Biochemist: This site on a DUF1850 domain-containing protein from Paracoccaceae mixes leucines and aromatic rings with acidic and basic side chains, spread over strands and loops. How does a binder cover the greasy parts while satisfying the charges beside them? We start from a 68-residue minibinder.

The target is: MTGLITGRLVLAALFLSAPASADPVFQAHSADGGVVASLPMPQGQEICLHWAHSVTGGKVADCFQNRDDHLTLTRSYLHDFAAGLGEVEGRGTLTPAQQGGYWIGDIDEALPGNRLKLRTGSSAVGHRLVAGDHTVPLPLQSALTLILTHPN

The starting binder is: QDMDAADLFFALLDLMGKDGLEALRKKSGIEKLIHVDMDTLYPRISEKNAKKVKEVFKKALEEVKKQQ

The predicted pose of the binder on its target:
């Protein structure tokens, strides 16, 4: 009897740490504050924003990771390498992609406030979030904030 | 009022349009510090560049408001 009670009290006494935060998520918020997409984004999880260039139709992606609770751009894909992208000094390593186009890898660009803002385009542009095999289309023609957060 | 660099980007876009904002970015020398997909109005501003970009955009916003 004494050992069981003592064991439980010791475990309870050892648990003096601060409350754990909710699991991190990557969310898209509409201008009115509604949550229009939500994906788990634990430490090291990659989520990519995919779209098509409105003029050329060329595929584009920006891929983010949760690095120590910081939303960090880590690699970018461009099907058509535009001349203006060569101006990004120190931005990472350019490699050819298997399906055509290029990856700029080894990027380490943390985003201020764990967020970024965009105005989405037409269905032809087709903004969507991709995490592994999951694809979540974003609302068309919308002002959105994409944010790494810990919901209550 | 404490607008971040992305808030200032969109305020300037609404006041001066795409062409005006492109000209501002080129003239101010911040073109390499902010990455913009102008088809979808998606500015990417890293933490390391945010202060400089914000400073430029705040100054430009004040100038545009004085002229209107």
């Amino acid at each position: 009897m004494t050992g069981l009670i003592t064991g439980r009290l010791v475990l309870a006494a050892l648990f003096l740490s601060a409350p754990a935060s909710a699991d991190p998520v990557f969310q898209a918020h509409s201008a009115d504050g509604g949550v229009v997409a939500s994906l788990p984004m634990p430490q090291g999880q990659e989520i990519c924003l995919h779209w098509a260039h409105s003029v050329t139709g060329g595929k584009v992606a920006d891929c983010f990771q949760n690095r120590d609770d910081h939303l960090t751009l880590t690699r970018s894909y461009l099907h058509d390498f535009a001349a203006g992208l060569g101006e990004v000094e120190g931005r990472g390593t350019l490699t050819p992609a298997q399906q055509g186009g290029y990856w700029i890898g080894d990027i380490d660009e943390a985003l201020p406030g764990n967020r970024l803002k965009l105005r989405t385009g037409s269905s032809a542009v087709g903004h969507r979030l991709v995490a592994g095999d999951h694809t979540v289309p974003l609302p068309l023609q919308s002002a959105l904030t994409l944010i790494l957060t810990h919901p209550n | 009022q404490d607008m971040d660099a992305a808030d200032l980007f969109f305020a300037l876009l609404d006041l001066m349009g795409k062409d005006g904002l492109e000209a501002l970015r080129k003239k101010s020398g911040i073109e390499k510090l902010i990455h913009v997909d102008m088809d979808t109005l998606y500015p990417r501003i890293s933490e390391k560049n945010a202060k400089k970009v914000k400073e430029v955009f705040k100054k430009a916003l004040e100038e545009v408001k004085k002229q209107q």

Structural biologist: We can compare each candidate with the reference, meaning the best design so far. All structures and binding outcomes here are computed, with no experiment behind them.

Biochemist: What does R44Q do? This binder loop arginine forms a salt bridge with target Asp62, close to target Arg91.

Structural biologist: It is predicted to be neutral, so the reference stays. Gln44 hydrogen-bonds to both target residues. Relief from charge repulsion may offset the lost salt bridge.

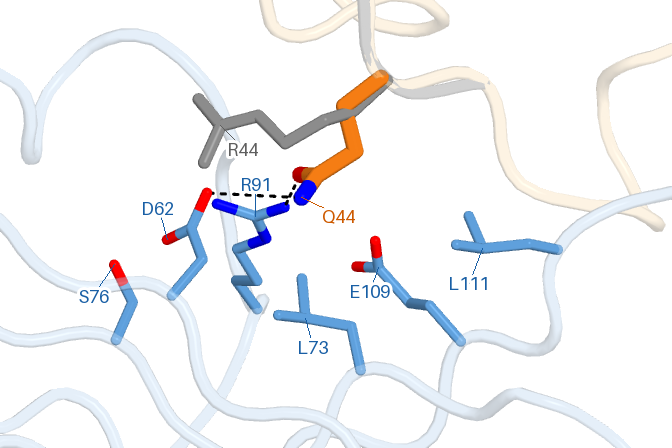
R44Q, with the old side chain gray, the new one orange, and target residues including Asp62 and Arg91 blue. Dashes in these pictures mark polar contacts in a single prediction; the text follows the consensus of the predictions, so the two can differ.

Biochemist: And E31Q, at a loop position with no steady target contact?

Structural biologist: Predicted affinity is about the same, and the mutation is not kept. Gln31 finds no partner either. Elsewhere, binder Ala50 meets target Pro112, while binder Asp39 leaves target Ser54.

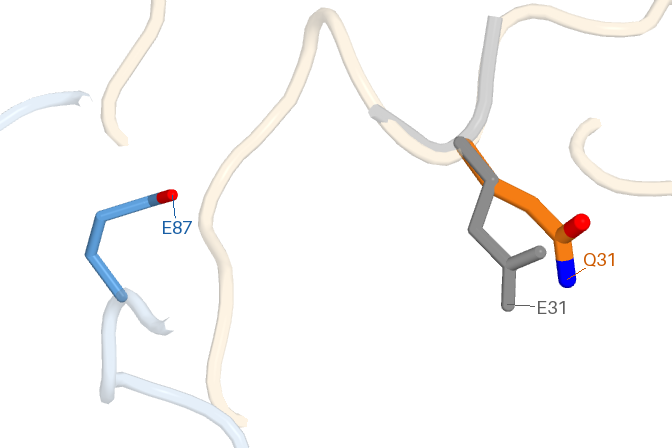
E31Q, shown with target Glu87.

Biochemist: Take D14S, L41Y, P43R and E47L together. Binder Asp14 and Leu41 hold target Arg119, Pro43 grazes target Lys117, and Glu47 contacts target Ala110 and Pro112.

Structural biologist: That candidate is predicted to bind far worse. It has no reliable placement on the target, so I cannot describe new contacts. Removing the Asp14 salt bridge may contribute, but no mutation can be singled out.

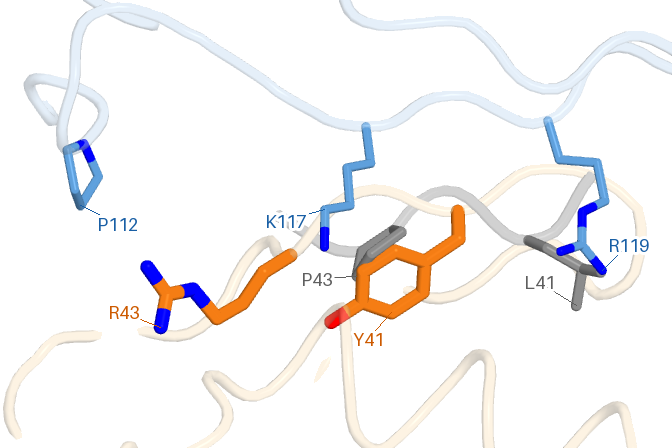
P43R and L41Y, with target Pro112, Lys117 and Arg119.

Biochemist: What about D7H? Asp7, in the binder's first helix, makes a salt bridge with target Lys117.

Structural biologist: Predicted affinity falls sharply, and no convincing bound arrangement emerges. Histidine is mostly uncharged, so it probably cannot replace a carboxylate opposite lysine.

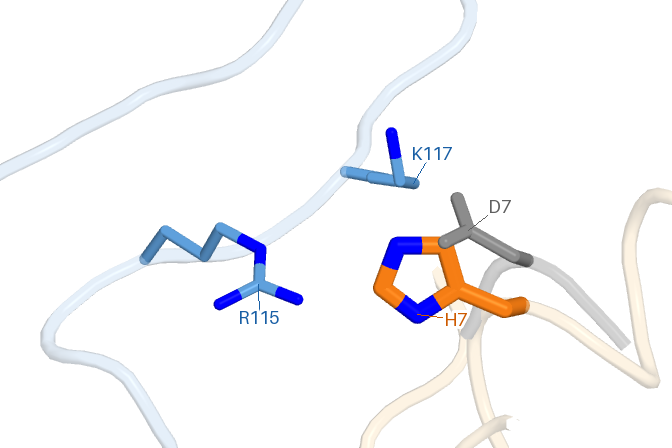
D7H, with target Arg115 and Lys117.

Biochemist: And if D7Y replaces that same partner of target Lys117?

Structural biologist: This too is predicted to be strongly deleterious, with the binding geometry unresolved. Both rings add bulk and remove negative charge, which suggests that a small acid suits this spot.

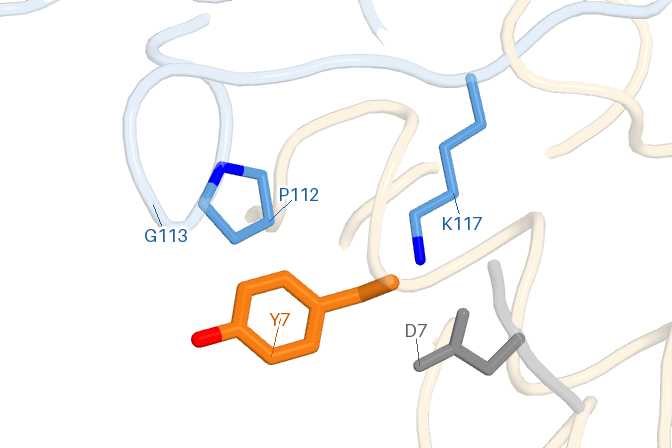
D7Y laid onto the reference pose, with target Pro112, Gly113 and Lys117.

Biochemist: How about F10M, E31R, L41H and Y42D? Binder Phe10 lies against target residues 117 to 119, Glu31 is free, and Leu41 holds target Arg119. Binder Tyr42 nestles among target Leu49, Trp51, Leu116 and Leu118 and hydrogen-bonds to target Asp62.

Structural biologist: The set is predicted to bind worse, and its placement is uncertain. Y42D is a plausible culprit, since it would put an acid among hydrophobic groups and beside another acid, but its effect is not isolated.

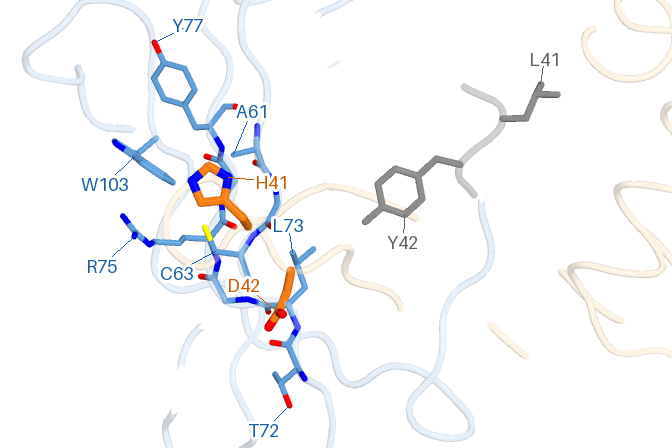
Y42D and L41H laid onto the reference pose, with target residues including Asp62, Leu73 and Tyr77.

Biochemist: What happens with L41T alone? The loop leucine rests against target Arg119, and their backbones share a hydrogen bond.

Structural biologist: Predicted affinity rises, making this the new reference. Thr41 keeps both interactions and adds a hydrogen bond to the backbone of target Arg119, so its hydroxyl may help fasten the loop to that strand. Binder Ala50 also gains contact with target Pro112, while binder Thr40 loses target His127.

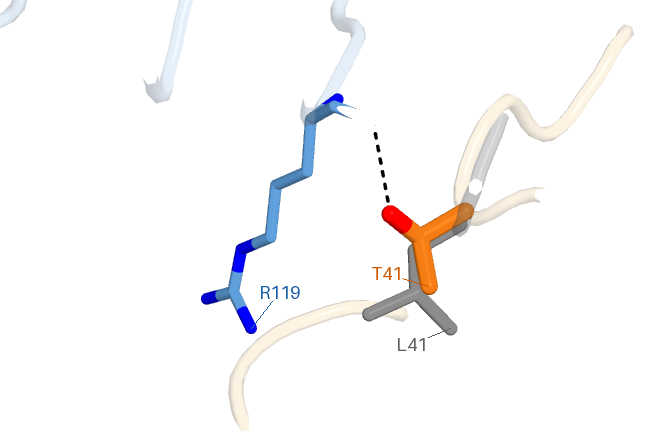
L41T, with target Arg119.

Biochemist: Then E47S, in the third helix? Glu47 touches target Pro112 and has a backbone-to-backbone hydrogen bond with target Ala110.

Structural biologist: It is predicted to destabilize the complex. Ser47 retains those contacts and adds a bond to the Ala110 backbone, so the local picture does not explain the result. The cost may lie elsewhere in this particular design: binder Lys32 and His35 lose target Glu89 and Arg91, and binder Asp37 switches from target Trp51 to Ser54.

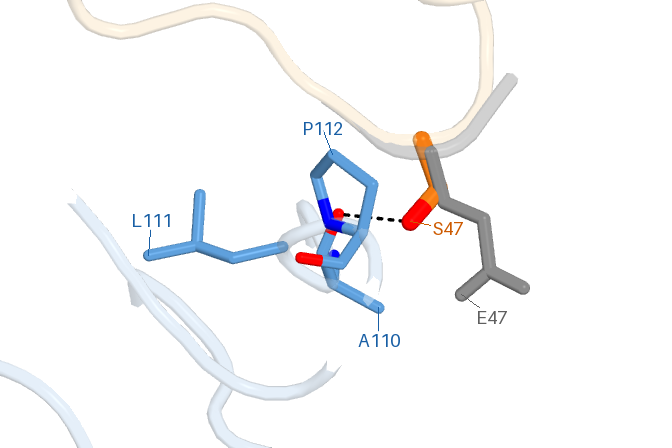
E47S, with target Ala110, Leu111 and Pro112.

Biochemist: Consider D7G, D14E, I45D and E47A. The binder's two aspartates pair with target Lys117 and Arg119, Ile45 brushes target Leu111 and Pro112, and Glu47 meets target Ala110 and Pro112.

Structural biologist: Predicted affinity falls steeply, leaving no trustworthy complex to inspect. Disturbing both salt bridges from the first helix could be responsible, though the mutations cannot be separated.

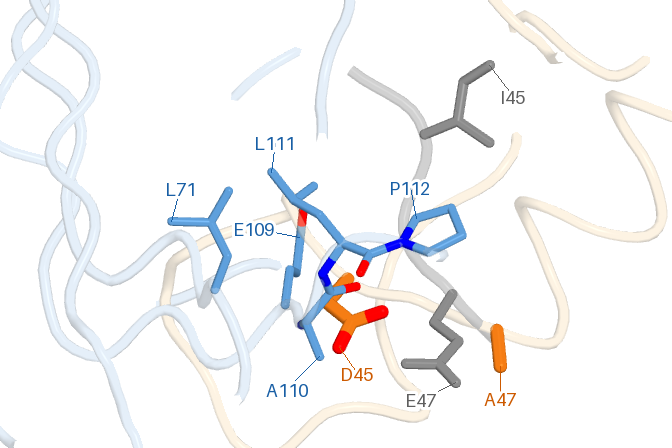
E47A and I45D laid onto the reference pose, with target residues including Ala110, Leu111 and Pro112.

Biochemist: What about S46F? This loop serine touches only target Glu109.

Structural biologist: The candidate is predicted to bind better and becomes the reference. Phe46 keeps that contact and reaches target Leu73, Val88 and Leu111, probably burying a hydrophobic patch that serine leaves open. Other contacts rearrange: binder His35 moves from target Arg91 to the backbone of target Leu85, and binder Lys32 loses its salt bridge to target Glu89.

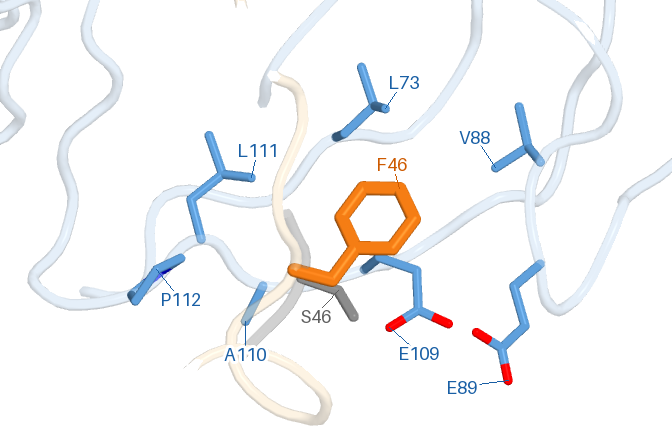
S46F, with target residues including Leu73, Val88, Glu109 and Leu111.

Biochemist: Now take H35D, M38E, E47S and F57L. Binder His35 bonds to the backbone of target Leu85 and Glu87, and Glu47 lies against target Ala110 and Pro112. Met38, in the binder's loop, and Phe57, in its third helix, have no lasting target contacts.

Structural biologist: Together they are predicted to be beneficial, and all four enter the reference. Asp35 touches target Leu85, Glu38 hydrogen-bonds to target His53, and Ser47 bonds to the backbone of target Ala110 and Leu111. Leu57 stays off the interface. The new polar contacts may help, but no single mutation earns the credit. E47S alone is predicted to be deleterious in the earlier reference, so either its context matters or the others outweigh it.

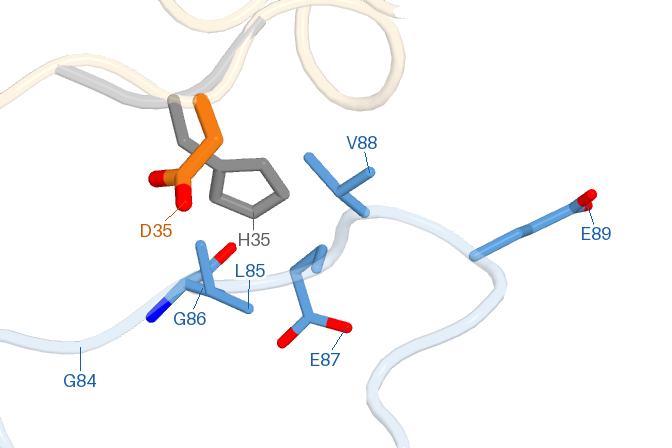
H35D, with the target segment from Gly84 to Glu89.

Biochemist: And D14E by itself? Asp14 forms a salt bridge from the binder's first helix to target Arg119.

Structural biologist: Predicted affinity falls. Glu14 has the same charge but makes no steady contact, so the extra methylene probably carries the carboxylate out of position.

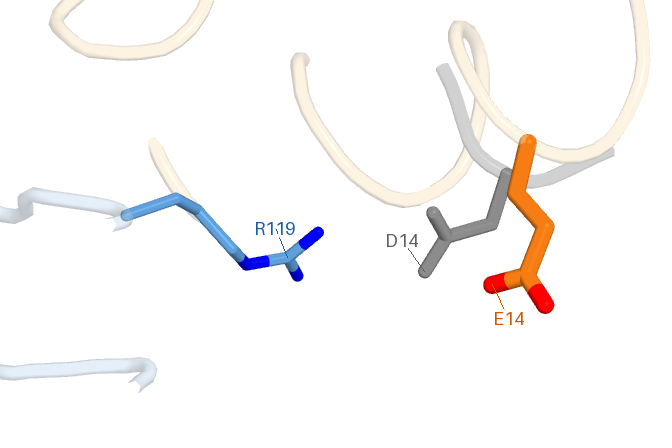
D14E, with target Arg119.

Biochemist: What of D4E, D7E, D35E and R44Y? Binder Asp4 pairs with target Arg115 and Lys117, and Asp7 with that same lysine. Binder Asp35 and Arg44 touch target Leu85, and Arg44 also pairs with target Asp62.

Structural biologist: This candidate is predicted to bind much worse, and it sits differently on the target. Glu4 has no steady partner, while Glu7 touches target Leu116 and Lys117, bonding to the lysine's backbone. Glu35 bonds to target His53, and Tyr44 bonds to target Trp51 while leaning on His53 and Leu85. These contacts apparently fail to replace the lost salt bridges.

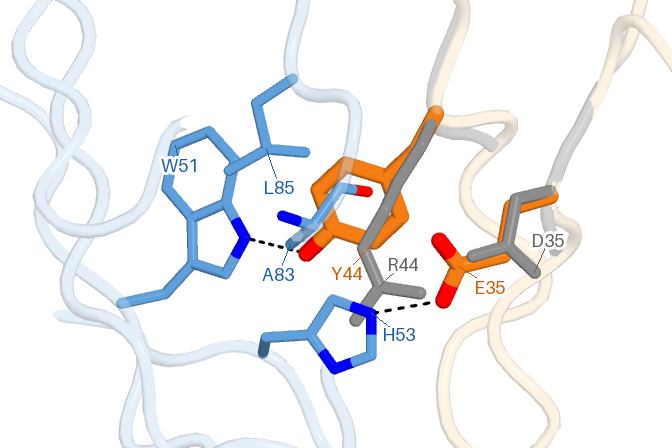
R44Y and D35E, with the old binder laid onto the new pose and target Trp51, His53, Ala83 and Leu85.

Biochemist: How does R44N fare, given that arginine's contacts with target Asp62 and Leu85?

Structural biologist: It is predicted to destabilize the complex greatly. Asn44 retains only Leu85, and the binder shifts. Among other changes, its Asp4 loses target Lys117 and its Glu38 loses the bond to target His53. Glutamine, tolerated in the starting design, still reaches target Asp62, so length may matter more here than charge.

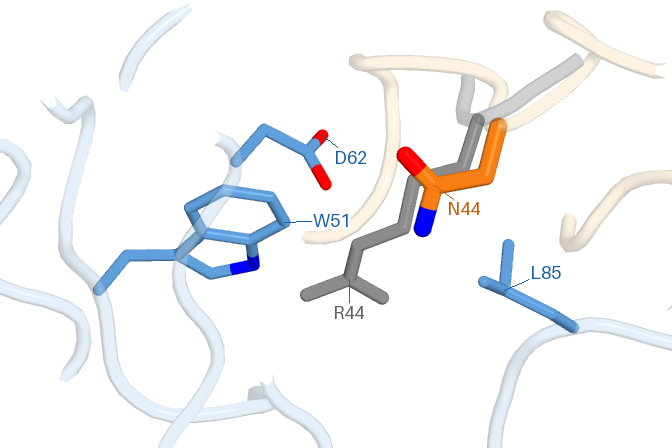
R44N, with the old binder laid onto the new pose and target Trp51, Asp62 and Leu85.

Biochemist: And T41G? The threonine lies against target Arg119, with a hydrogen bond between their backbones.

Structural biologist: There is a large fall in predicted affinity, and the binder cannot be placed with confidence. Glycine could still make a backbone bond, but it lacks a side chain and may leave the loop too flexible.

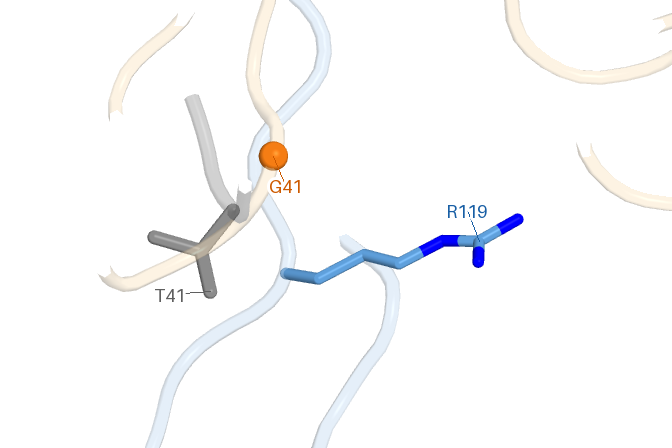
T41G, with target Arg119.

Biochemist: What does F46L do? The ring contacts target Leu73, Val88, Glu109 and Leu111.

Structural biologist: It is predicted to be strongly deleterious. Leu46 touches only Glu109, and binder Asp4, Asp39 and Ser47 also lose polar contacts. Being hydrophobic seems insufficient without the ring's reach and shape.

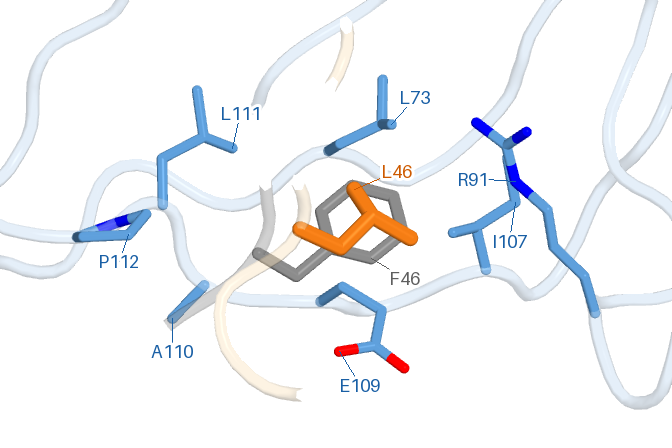
F46L, with target residues including Leu73, Glu109 and Leu111.

Biochemist: And F46S, exchanging the ring on that same patch for the original serine?

Structural biologist: The candidate is predicted to bind far worse. Ser46 also reaches only target Glu109, and binder Lys48 loses its salt bridge to that residue. This supports the idea that covering the hydrophobic patch matters.

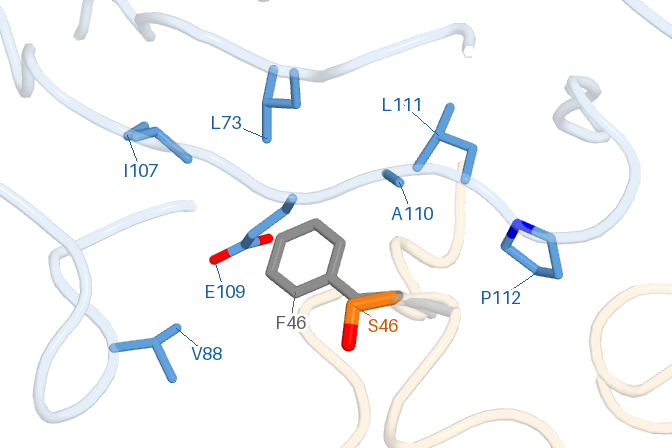
F46S, with target residues including Leu73, Val88, Glu109 and Leu111.

Biochemist: What about Y42K? The loop tyrosine sits among target Leu49, Trp51, Leu116 and Leu118 and hydrogen-bonds to target Asp62.

Structural biologist: Predicted affinity falls a long way. Lys42 still touches those hydrophobic residues and forms a salt bridge with Asp62, although binder Glu38 and Ser47 lose bonds to target His53 and Leu111. A flexible chain probably fills the pocket less well than a ring, and the salt bridge may not repay the cost of stripping water from its charge.

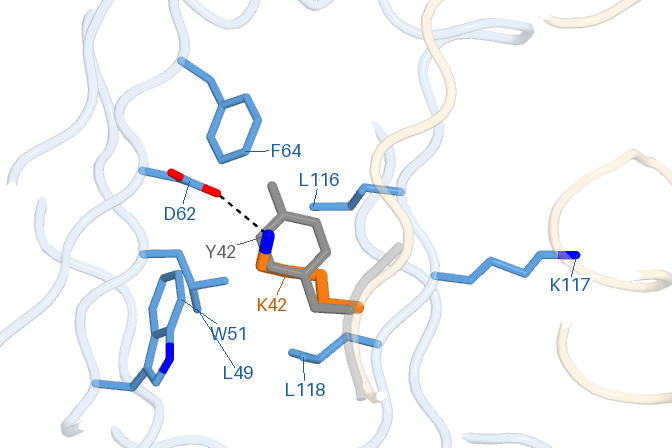
Y42K, with target residues including Leu49, Trp51, Asp62, Leu116 and Leu118.

Biochemist: Which design comes out best overall?

Structural biologist: The one carrying L41T, S46F and the group H35D, M38E, E47S and F57L. It is predicted to bind far better than the start, with a confidently modelled interface.

Its sequence is: QDMDAADLFFALLDLMGKDGLEALRKKSGIEKLIDVDEDTTYPRIFSKNAKKVKEVLKKALEEVKKQQ

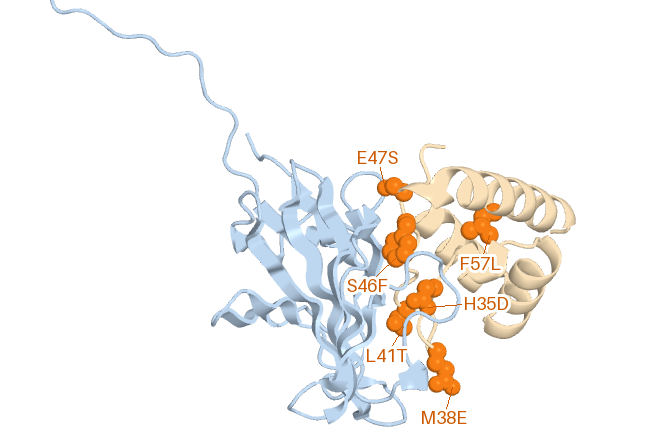
The whole final complex, with the target pale blue, the binder pale orange, and side chains that differ from the start as orange spheres.

Biochemist: So what does this target want from a binder?

Structural biologist: The predictions favor two aromatic anchors in the binder's loop. Tyr42 fills the pocket around target Trp51 while bonding to target Asp62, and Phe46 covers target Leu73, Val88 and Leu111. Nearby, they favor threonine at binder position 41, against target Arg119, and a polar side chain at 44 long enough to reach target Asp62. Binder aspartates at 4, 7 and 14 meet the target's basic stretch of Arg115, Lys117 and Arg119, with binder Phe10 lying alongside. Binder Glu38 and Ser47 add hydrogen bonds, though they are favored only as part of a group.

The predictions argue against rings at binder position 7, glycine at 41, lysine at 42, asparagine at 44, and leucine or serine at 46. Even glutamate for aspartate at 14 is disfavored, so matching charge or hydrophobicity appears to pay only when the side chain's length and shape also fit.